Engineer: Which surface of the target does this antibody Fv cover? The target is an acyl-CoA thioesterase from Alteromonadaceae.

Target sequence: MKRVALNYNIPFFDVDSYRVVWHGNYPKYLEMSRCALLNDIGCPYGVMEEHGFFFPIVDLQVKYVKPLVFEQKIIIESYLVEWKNRLKINYVIRDQQSGDICTKAKSTQFAVAMAERITQYEMPAFVVDAVNAWMKKDD

Starting Fv: VH: EVQLQQSGAELVRPGALVKLSCKASGFTSDDYTIHWVKQRPEQGLEWIGWIIPASGVAIYDPRFRGKASITADTSSNTAYLQLSSLTSEDAAVYYCATKDEEYLYTLDYWGQGTTLTVSA VL: DIQMTQSPSSLFASLGGKVTITCKASQDIRNEVAWFQHKPGKGPRLLIHYTSTLQPGIPSRFSGSGSGRDYSFSISNLEPEDIATYYCLQYYKGFTFGGGTKLEIK

Folding the sequences together gives this model.
Amino acid sequence: MKRVALNYNIPFFDVDSYRVVWHGNYPKYLEMSRCALLNDIGCPYGVMEEHGFFFPIVDLQVKYVKPLVFEQKIIIESYLVEWKNRLKINYVIRDQQSGDICTKAKSTQFAVAMAERITQYEMPAFVVDAVNAWMKKDD
Amino acid sequence: EVQLQQSGAELVRPGALVKLSCKASGFTSDDYTIHWVKQRPEQGLEWIGWIIPASGVAIYDPRFRGKASITADTSSNTAYLQLSSLTSEDAAVYYCATKDEEYLYTLDYWGQGTTLTVSA
Amino acid sequence: DIQMTQSPSSLFASLGGKVTITCKASQDIRNEVAWFQHKPGKGPRLLIHYTSTLQPGIPSRFSGSGSGRDYSFSISNLEPEDIATYYCLQYYKGFTFGGGTKLEIK
């Protein structure tokens, strides 16, 4: 599956007194990569809002394989696994130098119509169309 | 199960450019990485760099920046090593290898090698 | 950048004998060392990882030990098939091969 990747250098603000990333910062890393993925697809959150939808996270799972530490350079990858009924994204965080997988994660989002506050059983057509066009792009 | 098939021997002129290939098969996920290693008889093995084929992210040993370019084609499961401005120092056998990313964390499967000869 | 100093660069040994190869790292590599066998015309073969753990199918006459910066690899009961060049690899930070040890039977 086509992946989007970001580089990130773990700052002091992300770590606890043991210089290990506090587990509460992991959703932030996932969101940064998710935003980059959606932007590459042509459906950043602003475009979703313009179409009258928001996409709440309804499930988030994080598997901590190896701790992340202060000043570690990491690669945060994300890729789509479903976009028909739900927006499901998988994530991999790696050490930039070694390539070692440090974190695996998954998120699920539903589309919610903003005016009616109604959860959509299917992804809106503009999302599906953008994904299909994005997958056909010659990179 | 995991297999890496490399392209055939190359004979090239100094100053030219060459692109070597490594086709991967037998992986259970797209999380794998492909590493490139240079082998000269009197110099031993030298690590060049690696790529995540699924994302296209490549990392290089500083000694090979400007000399080597590592790319991948996800549709064919093939990684490439491009070498530019060839000199006699680039004549070597080039290997591709995989790294186990979750358990071993070291190079576990290797291709058969591609011999590059640079002749005047 | 982590350097690996492998010794000796070459060995001559008798069948049935034992040889030992060492690698010294420029810093603590926390046991993240692997040992490879390389024969002409083939890709390197992983024998040992994490200092001492044998890969499946590797004979127990191959062994590894060490810690910190100092690591050793041994072959006992040498057989003709053991004629090869052997390399250590540190994979703690980046990837650095030792200079290699060519093993020959006189």

Analyst: It covers several strands and adjoining loops, where charged and polar side chains surround a few hydrophobic ones. Everything said here about structure and binding comes from computed predictions, not measurements. Numbering is sequential along each chain, with no antibody scheme.

Engineer: What comes of the first step, heavy-chain A to G at position 54 and K to R at 99?

Analyst: Predicted affinity decreases. In CDR-H2, glycine keeps the backbone hydrogen bond to target R3 but loses alanine's packing there. In CDR-H3, arginine preserves lysine's bonds to target S98 and D100. Elsewhere, links to target I101 and K104 disappear, which may contribute. The starting Fv remains the working design.

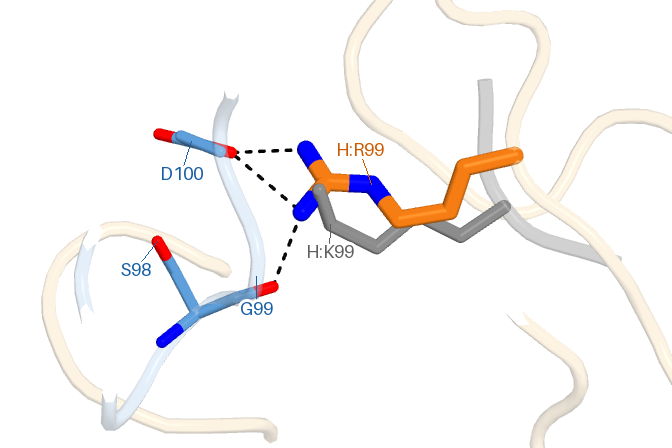
Heavy-chain K to R at 99 beside target S98, G99 and D100, with the old side chain gray, the new orange and target residues blue. Each close-up shows one of several predicted models, with close polar atoms joined by dashes; the discussion ignores those that don't recur across predictions.

Engineer: And heavy-chain D to T at position 30, again with K to R at 99?

Analyst: This pair is expected to reduce affinity and is dropped. In CDR-H1, threonine hydrogen-bonds to target R3 but lacks aspartate's bond to the target M1 backbone. Arginine keeps the salt bridge to target D100, while backbone bonds to target S98, R3 and I101 vanish, suggesting a looser fit.

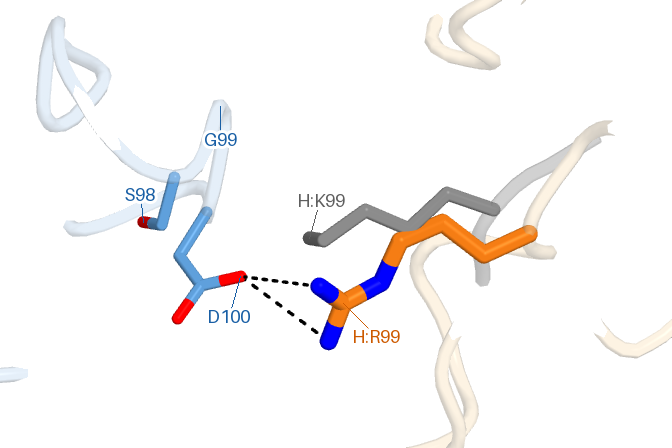
Heavy-chain K to R at 99, with target S98, G99 and D100.

Engineer: What about combining heavy-chain D to T at 30 with A to G at 54?

Analyst: Predicted affinity falls sharply. Both original residues hold the target's N-terminal segment, but the variant cannot be placed reliably, so its contacts are unknown.

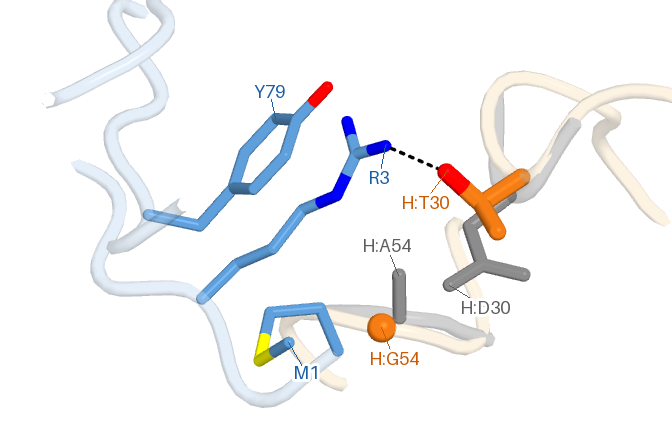
Heavy-chain D to T at 30 and A to G at 54, near target M1, R3 and Y79.

Engineer: Suppose those two mutations come with heavy-chain I to L at 52?

Analyst: That is predicted to improve binding, and all three enter the working design. Leucine retains isoleucine's packing against target E77 and R94 and also reaches I75. Heavy-chain T30 and G54 hydrogen-bond to target R3, and heavy-chain S55 gains a bond to target E77, although some loop contacts are lost. Only leucine separates this step from the previous one, so its different branching probably seats CDR-H2 better in this background.

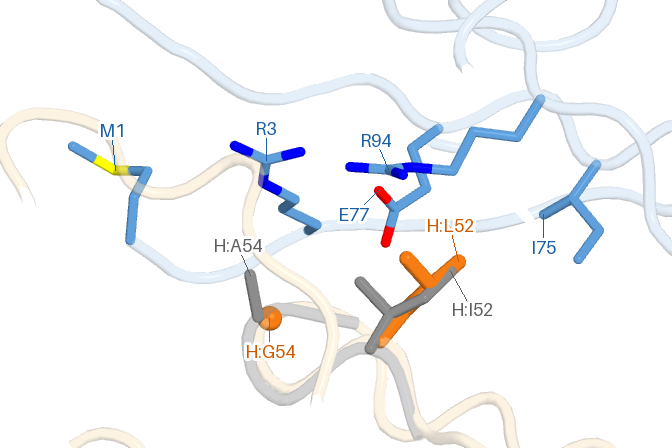
Heavy-chain I to L at 52 and A to G at 54, with target R3, I75, E77 and R94.

Engineer: How do heavy-chain D to Q at 31 and S to Y at 55 fare, with light-chain F to T at 95?

Analyst: They are expected to reduce affinity greatly, and no dependable pose emerges. Glutamine lacks the charge that pairs with target R3 and K104, tyrosine may crowd target E77, and threonine offers target S98 less surface. Any could be responsible.

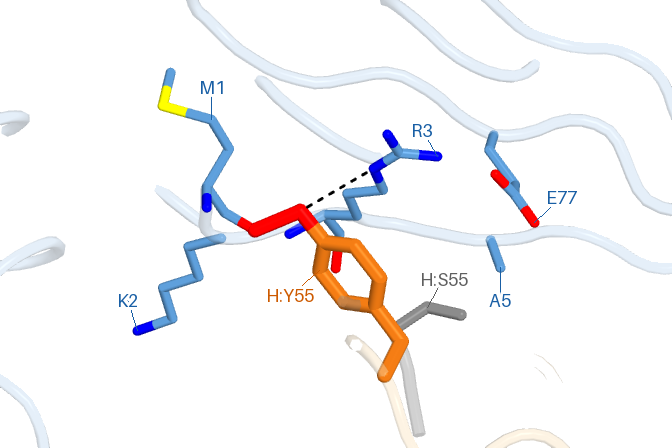
Heavy-chain S to Y at 55, near target R3, A5 and E77.

Engineer: What follows from heavy-chain T to I at 30 and V to I at 57?

Analyst: Predicted affinity decreases. Lacking a hydroxyl, heavy-chain I30 merely grazes target R3, where threonine makes hydrogen bonds. Heavy-chain I57 rests more fully on target A5, but the pose shifts and heavy-chain L52 leaves target I75 and E77, plausibly outweighing that gain.

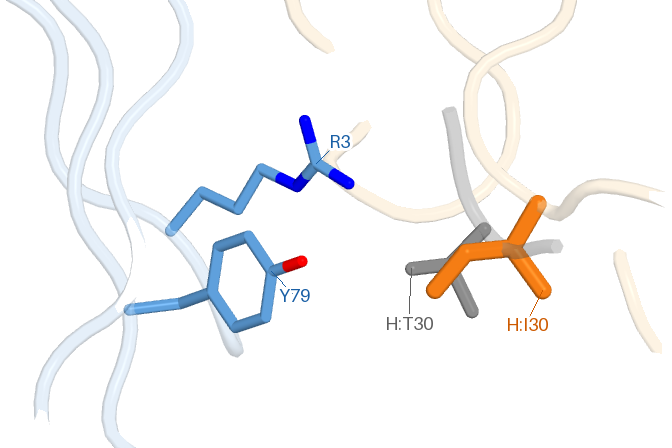
Heavy-chain T to I at 30, beside target R3 and Y79.

Engineer: And heavy-chain L to G at 104 with Y to G at 105?

Analyst: This step is expected to enhance affinity, and both mutations are kept. Neither CDR-H3 position touches the target consistently just before or after the change, so contacts do not explain the gain.

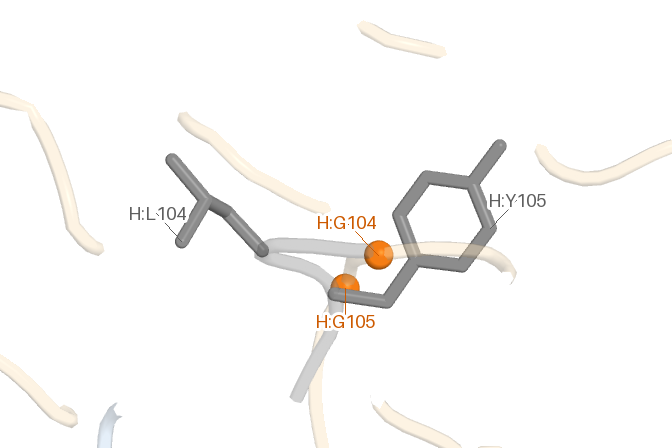
Heavy-chain L to G at 104 and Y to G at 105, with no target residue close enough to draw.

Engineer: What about light-chain K to R at 93 and F to L at 95?

Analyst: They are predicted to impair binding severely. In CDR-L3, arginine trades packing on target Q97 for contact with target Q72 and a salt bridge to target D95, while leucine still meets target S98. Despite other gains, light-chain G94 loses its backbone bond to target Q97, and heavy-chain S55 releases target E77. Those losses may matter more.

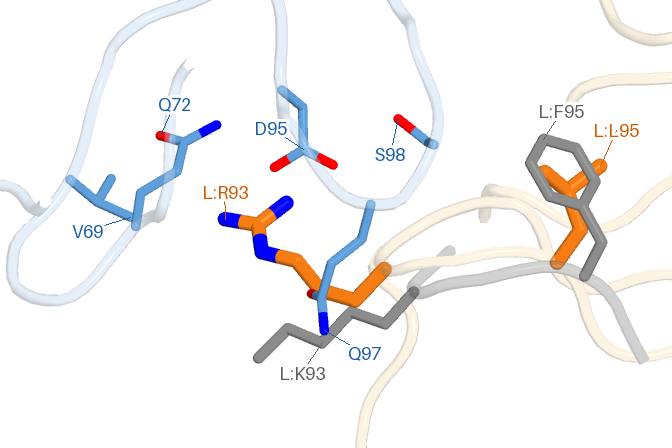
Light-chain K to R at 93 and F to L at 95, with target Q72, D95, Q97 and S98.

Engineer: How does heavy-chain D to E at 31 do with E to N at 101?

Analyst: Predicted affinity is essentially unchanged, so the working design stands. The longer heavy-chain E31 bridges target R3 and R94 instead of R3 and K104, but approaches the negative target E77. Asparagine keeps packing on target I101 without the bridge to target R94, while heavy-chain E102 picks up target K104. These exchanges appear to balance.

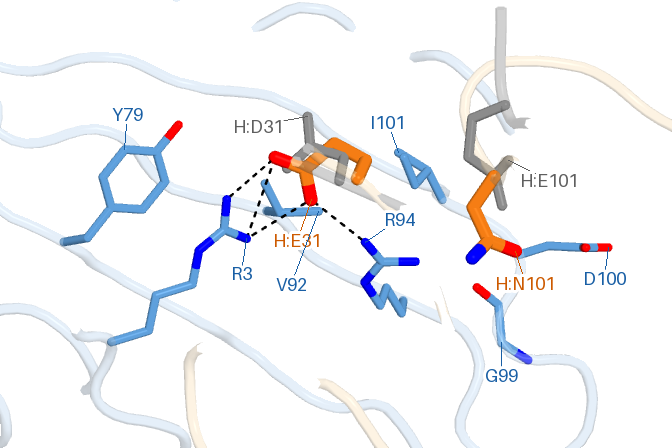
Heavy-chain D to E at 31 and E to N at 101, near target R3, R94 and I101.

Engineer: And heavy-chain Y to R at 32 with L to Y at 52?

Analyst: A large loss of affinity is predicted, with no trustworthy placement. Tyrosine may be too bulky for leucine's site against target I75, E77 and R94, and arginine could repel target R94, which the old residue only brushes.

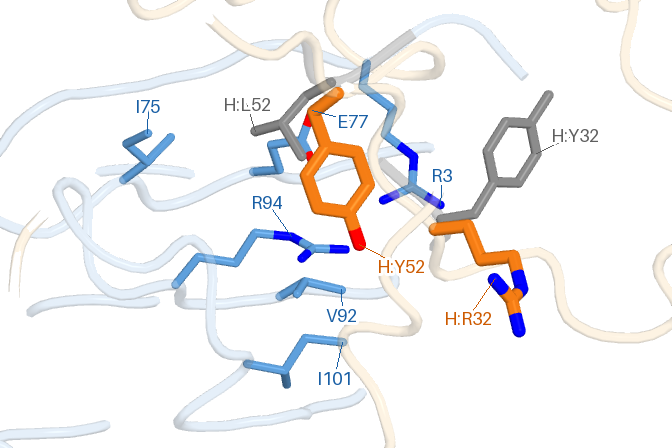
Heavy-chain Y to R at 32 and L to Y at 52, overlaid on the earlier pose beside target I75, E77 and R94.

Engineer: What happens with heavy-chain G to F at 54 and light-chain G to A at 94?

Analyst: Expected affinity holds about level, and neither is adopted. Both keep their backbone bonds, to target R3 and Q97 respectively. Phenylalanine adds packing on target R3, without evident net benefit for the pair.

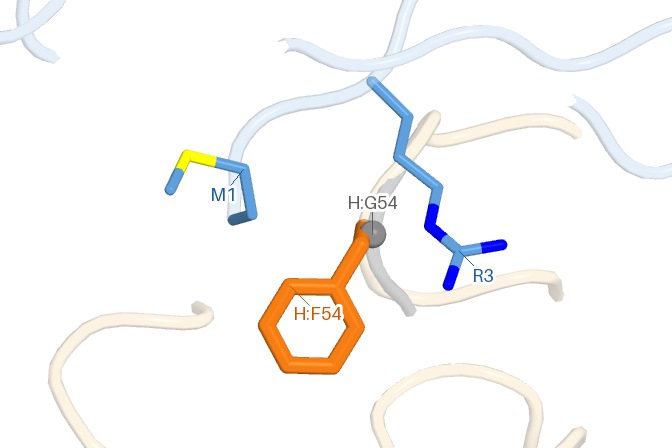
Heavy-chain G to F at 54, beside target M1 and R3.

Engineer: How about heavy-chain K to R at 99 with light-chain E to R at 32?

Analyst: Predicted affinity increases, and both join the working design. Heavy-chain R99 keeps the salt bridge to target D100 and adds a bond to the target S98 backbone. The CDR-L1 mutation removes a negative charge near target D100, though it places a positive one near target K66. Relief around D100 may help, since heavy-chain R99 also appears in two unfavorable steps, but neither mutation is isolated.

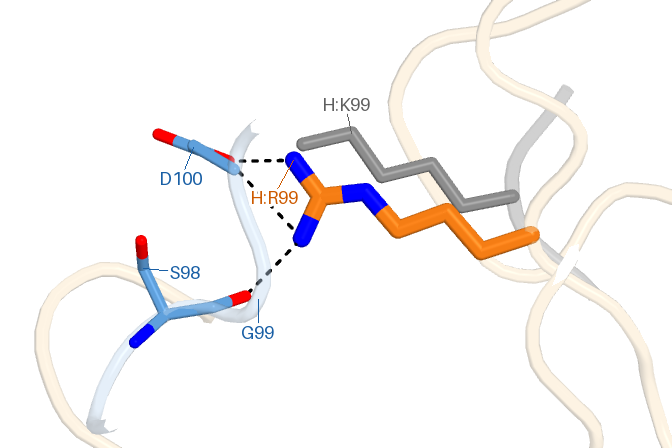
Heavy-chain K to R at 99, alongside target S98, G99 and D100.

Engineer: And heavy-chain I to S at 59 with R to I at 99?

Analyst: This is predicted to impair binding greatly, leaving the pose uncertain. Isoleucine cannot reproduce arginine's polar bonds to target S98 and D100, and serine probably covers less of target Q96.

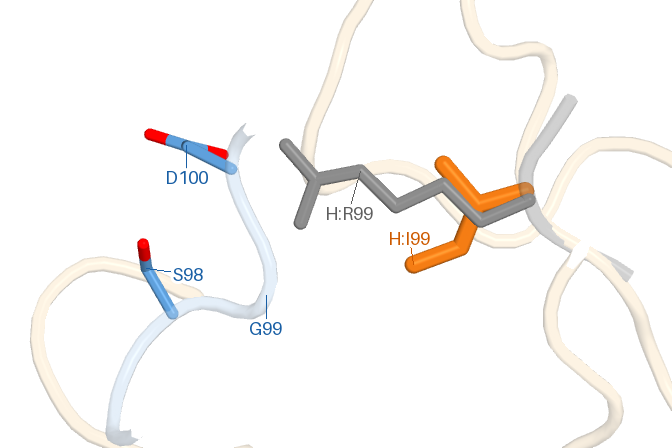
Heavy-chain R to I at 99, overlaid on the earlier pose with target S98, G99 and D100.

Engineer: What of heavy-chain I to L at 59 and light-chain F to V at 95?

Analyst: Predicted affinity drops steeply. Leucine scarcely reaches target Q96, valine loses phenylalanine's steady contact with target S98, and light-chain K93 leaves target Q97. This loop seems to need shape as well as hydrophobicity.

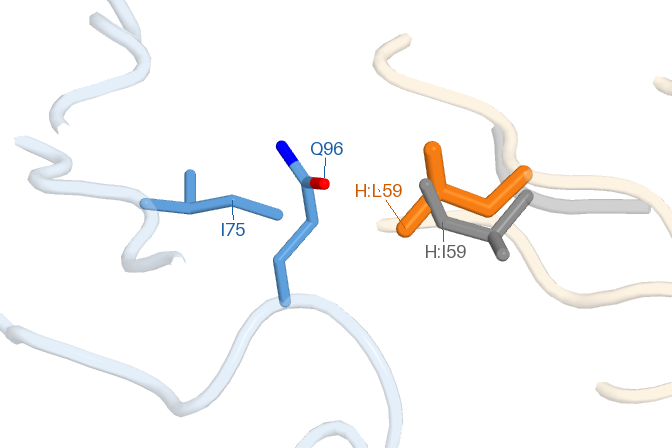
Heavy-chain I to L at 59, near target I75 and Q96.

Engineer: Which design is best overall?

Analyst: The one carrying heavy-chain T30, L52, G54, R99, G104 and G105, plus light-chain R32. Its modelled interface is confident, and it is predicted to bind far better than the start.

Final Fv: VH: EVQLQQSGAELVRPGALVKLSCKASGFTSTDYTIHWVKQRPEQGLEWIGWILPGSGVAIYDPRFRGKASITADTSSNTAYLQLSSLTSEDAAVYYCATRDEEYGGTLDYWGQGTTLTVSA VL: DIQMTQSPSSLFASLGGKVTITCKASQDIRNRVAWFQHKPGKGPRLLIHYTSTLQPGIPSRFSGSGSGRDYSFSISNLEPEDIATYYCLQYYKGFTFGGGTKLEIK

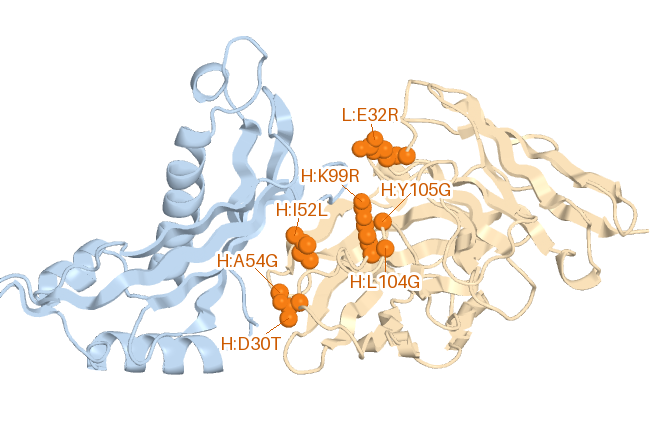
The final complex, with the target pale blue, the binder pale orange and side chains differing from the start as orange spheres.

Engineer: So what does this target want from a binder?

Analyst: On the heavy chain, the predictions favor a hydrogen-bonding residue at 30 and an acid at 31 facing target R3, leucine at 52 against target I75, and a small hydroxyl at 55 for target E77. Heavy-chain position 54 bonds through its backbone and appears tolerant of size.

Along the target's Q96 to D100 loop, they favor heavy-chain I59 and a positive residue at 99, with light-chain K93 and F95 and possibly no acid at light-chain 32. Glycines at heavy-chain 104 and 105 are favored together. Since the mutations come in groups, the cautions are tentative: avoid aromatic bulk at heavy-chain 52 and 55, uncharged residues at heavy-chain 31 and 99, and thinner packing against target Q96 to S98.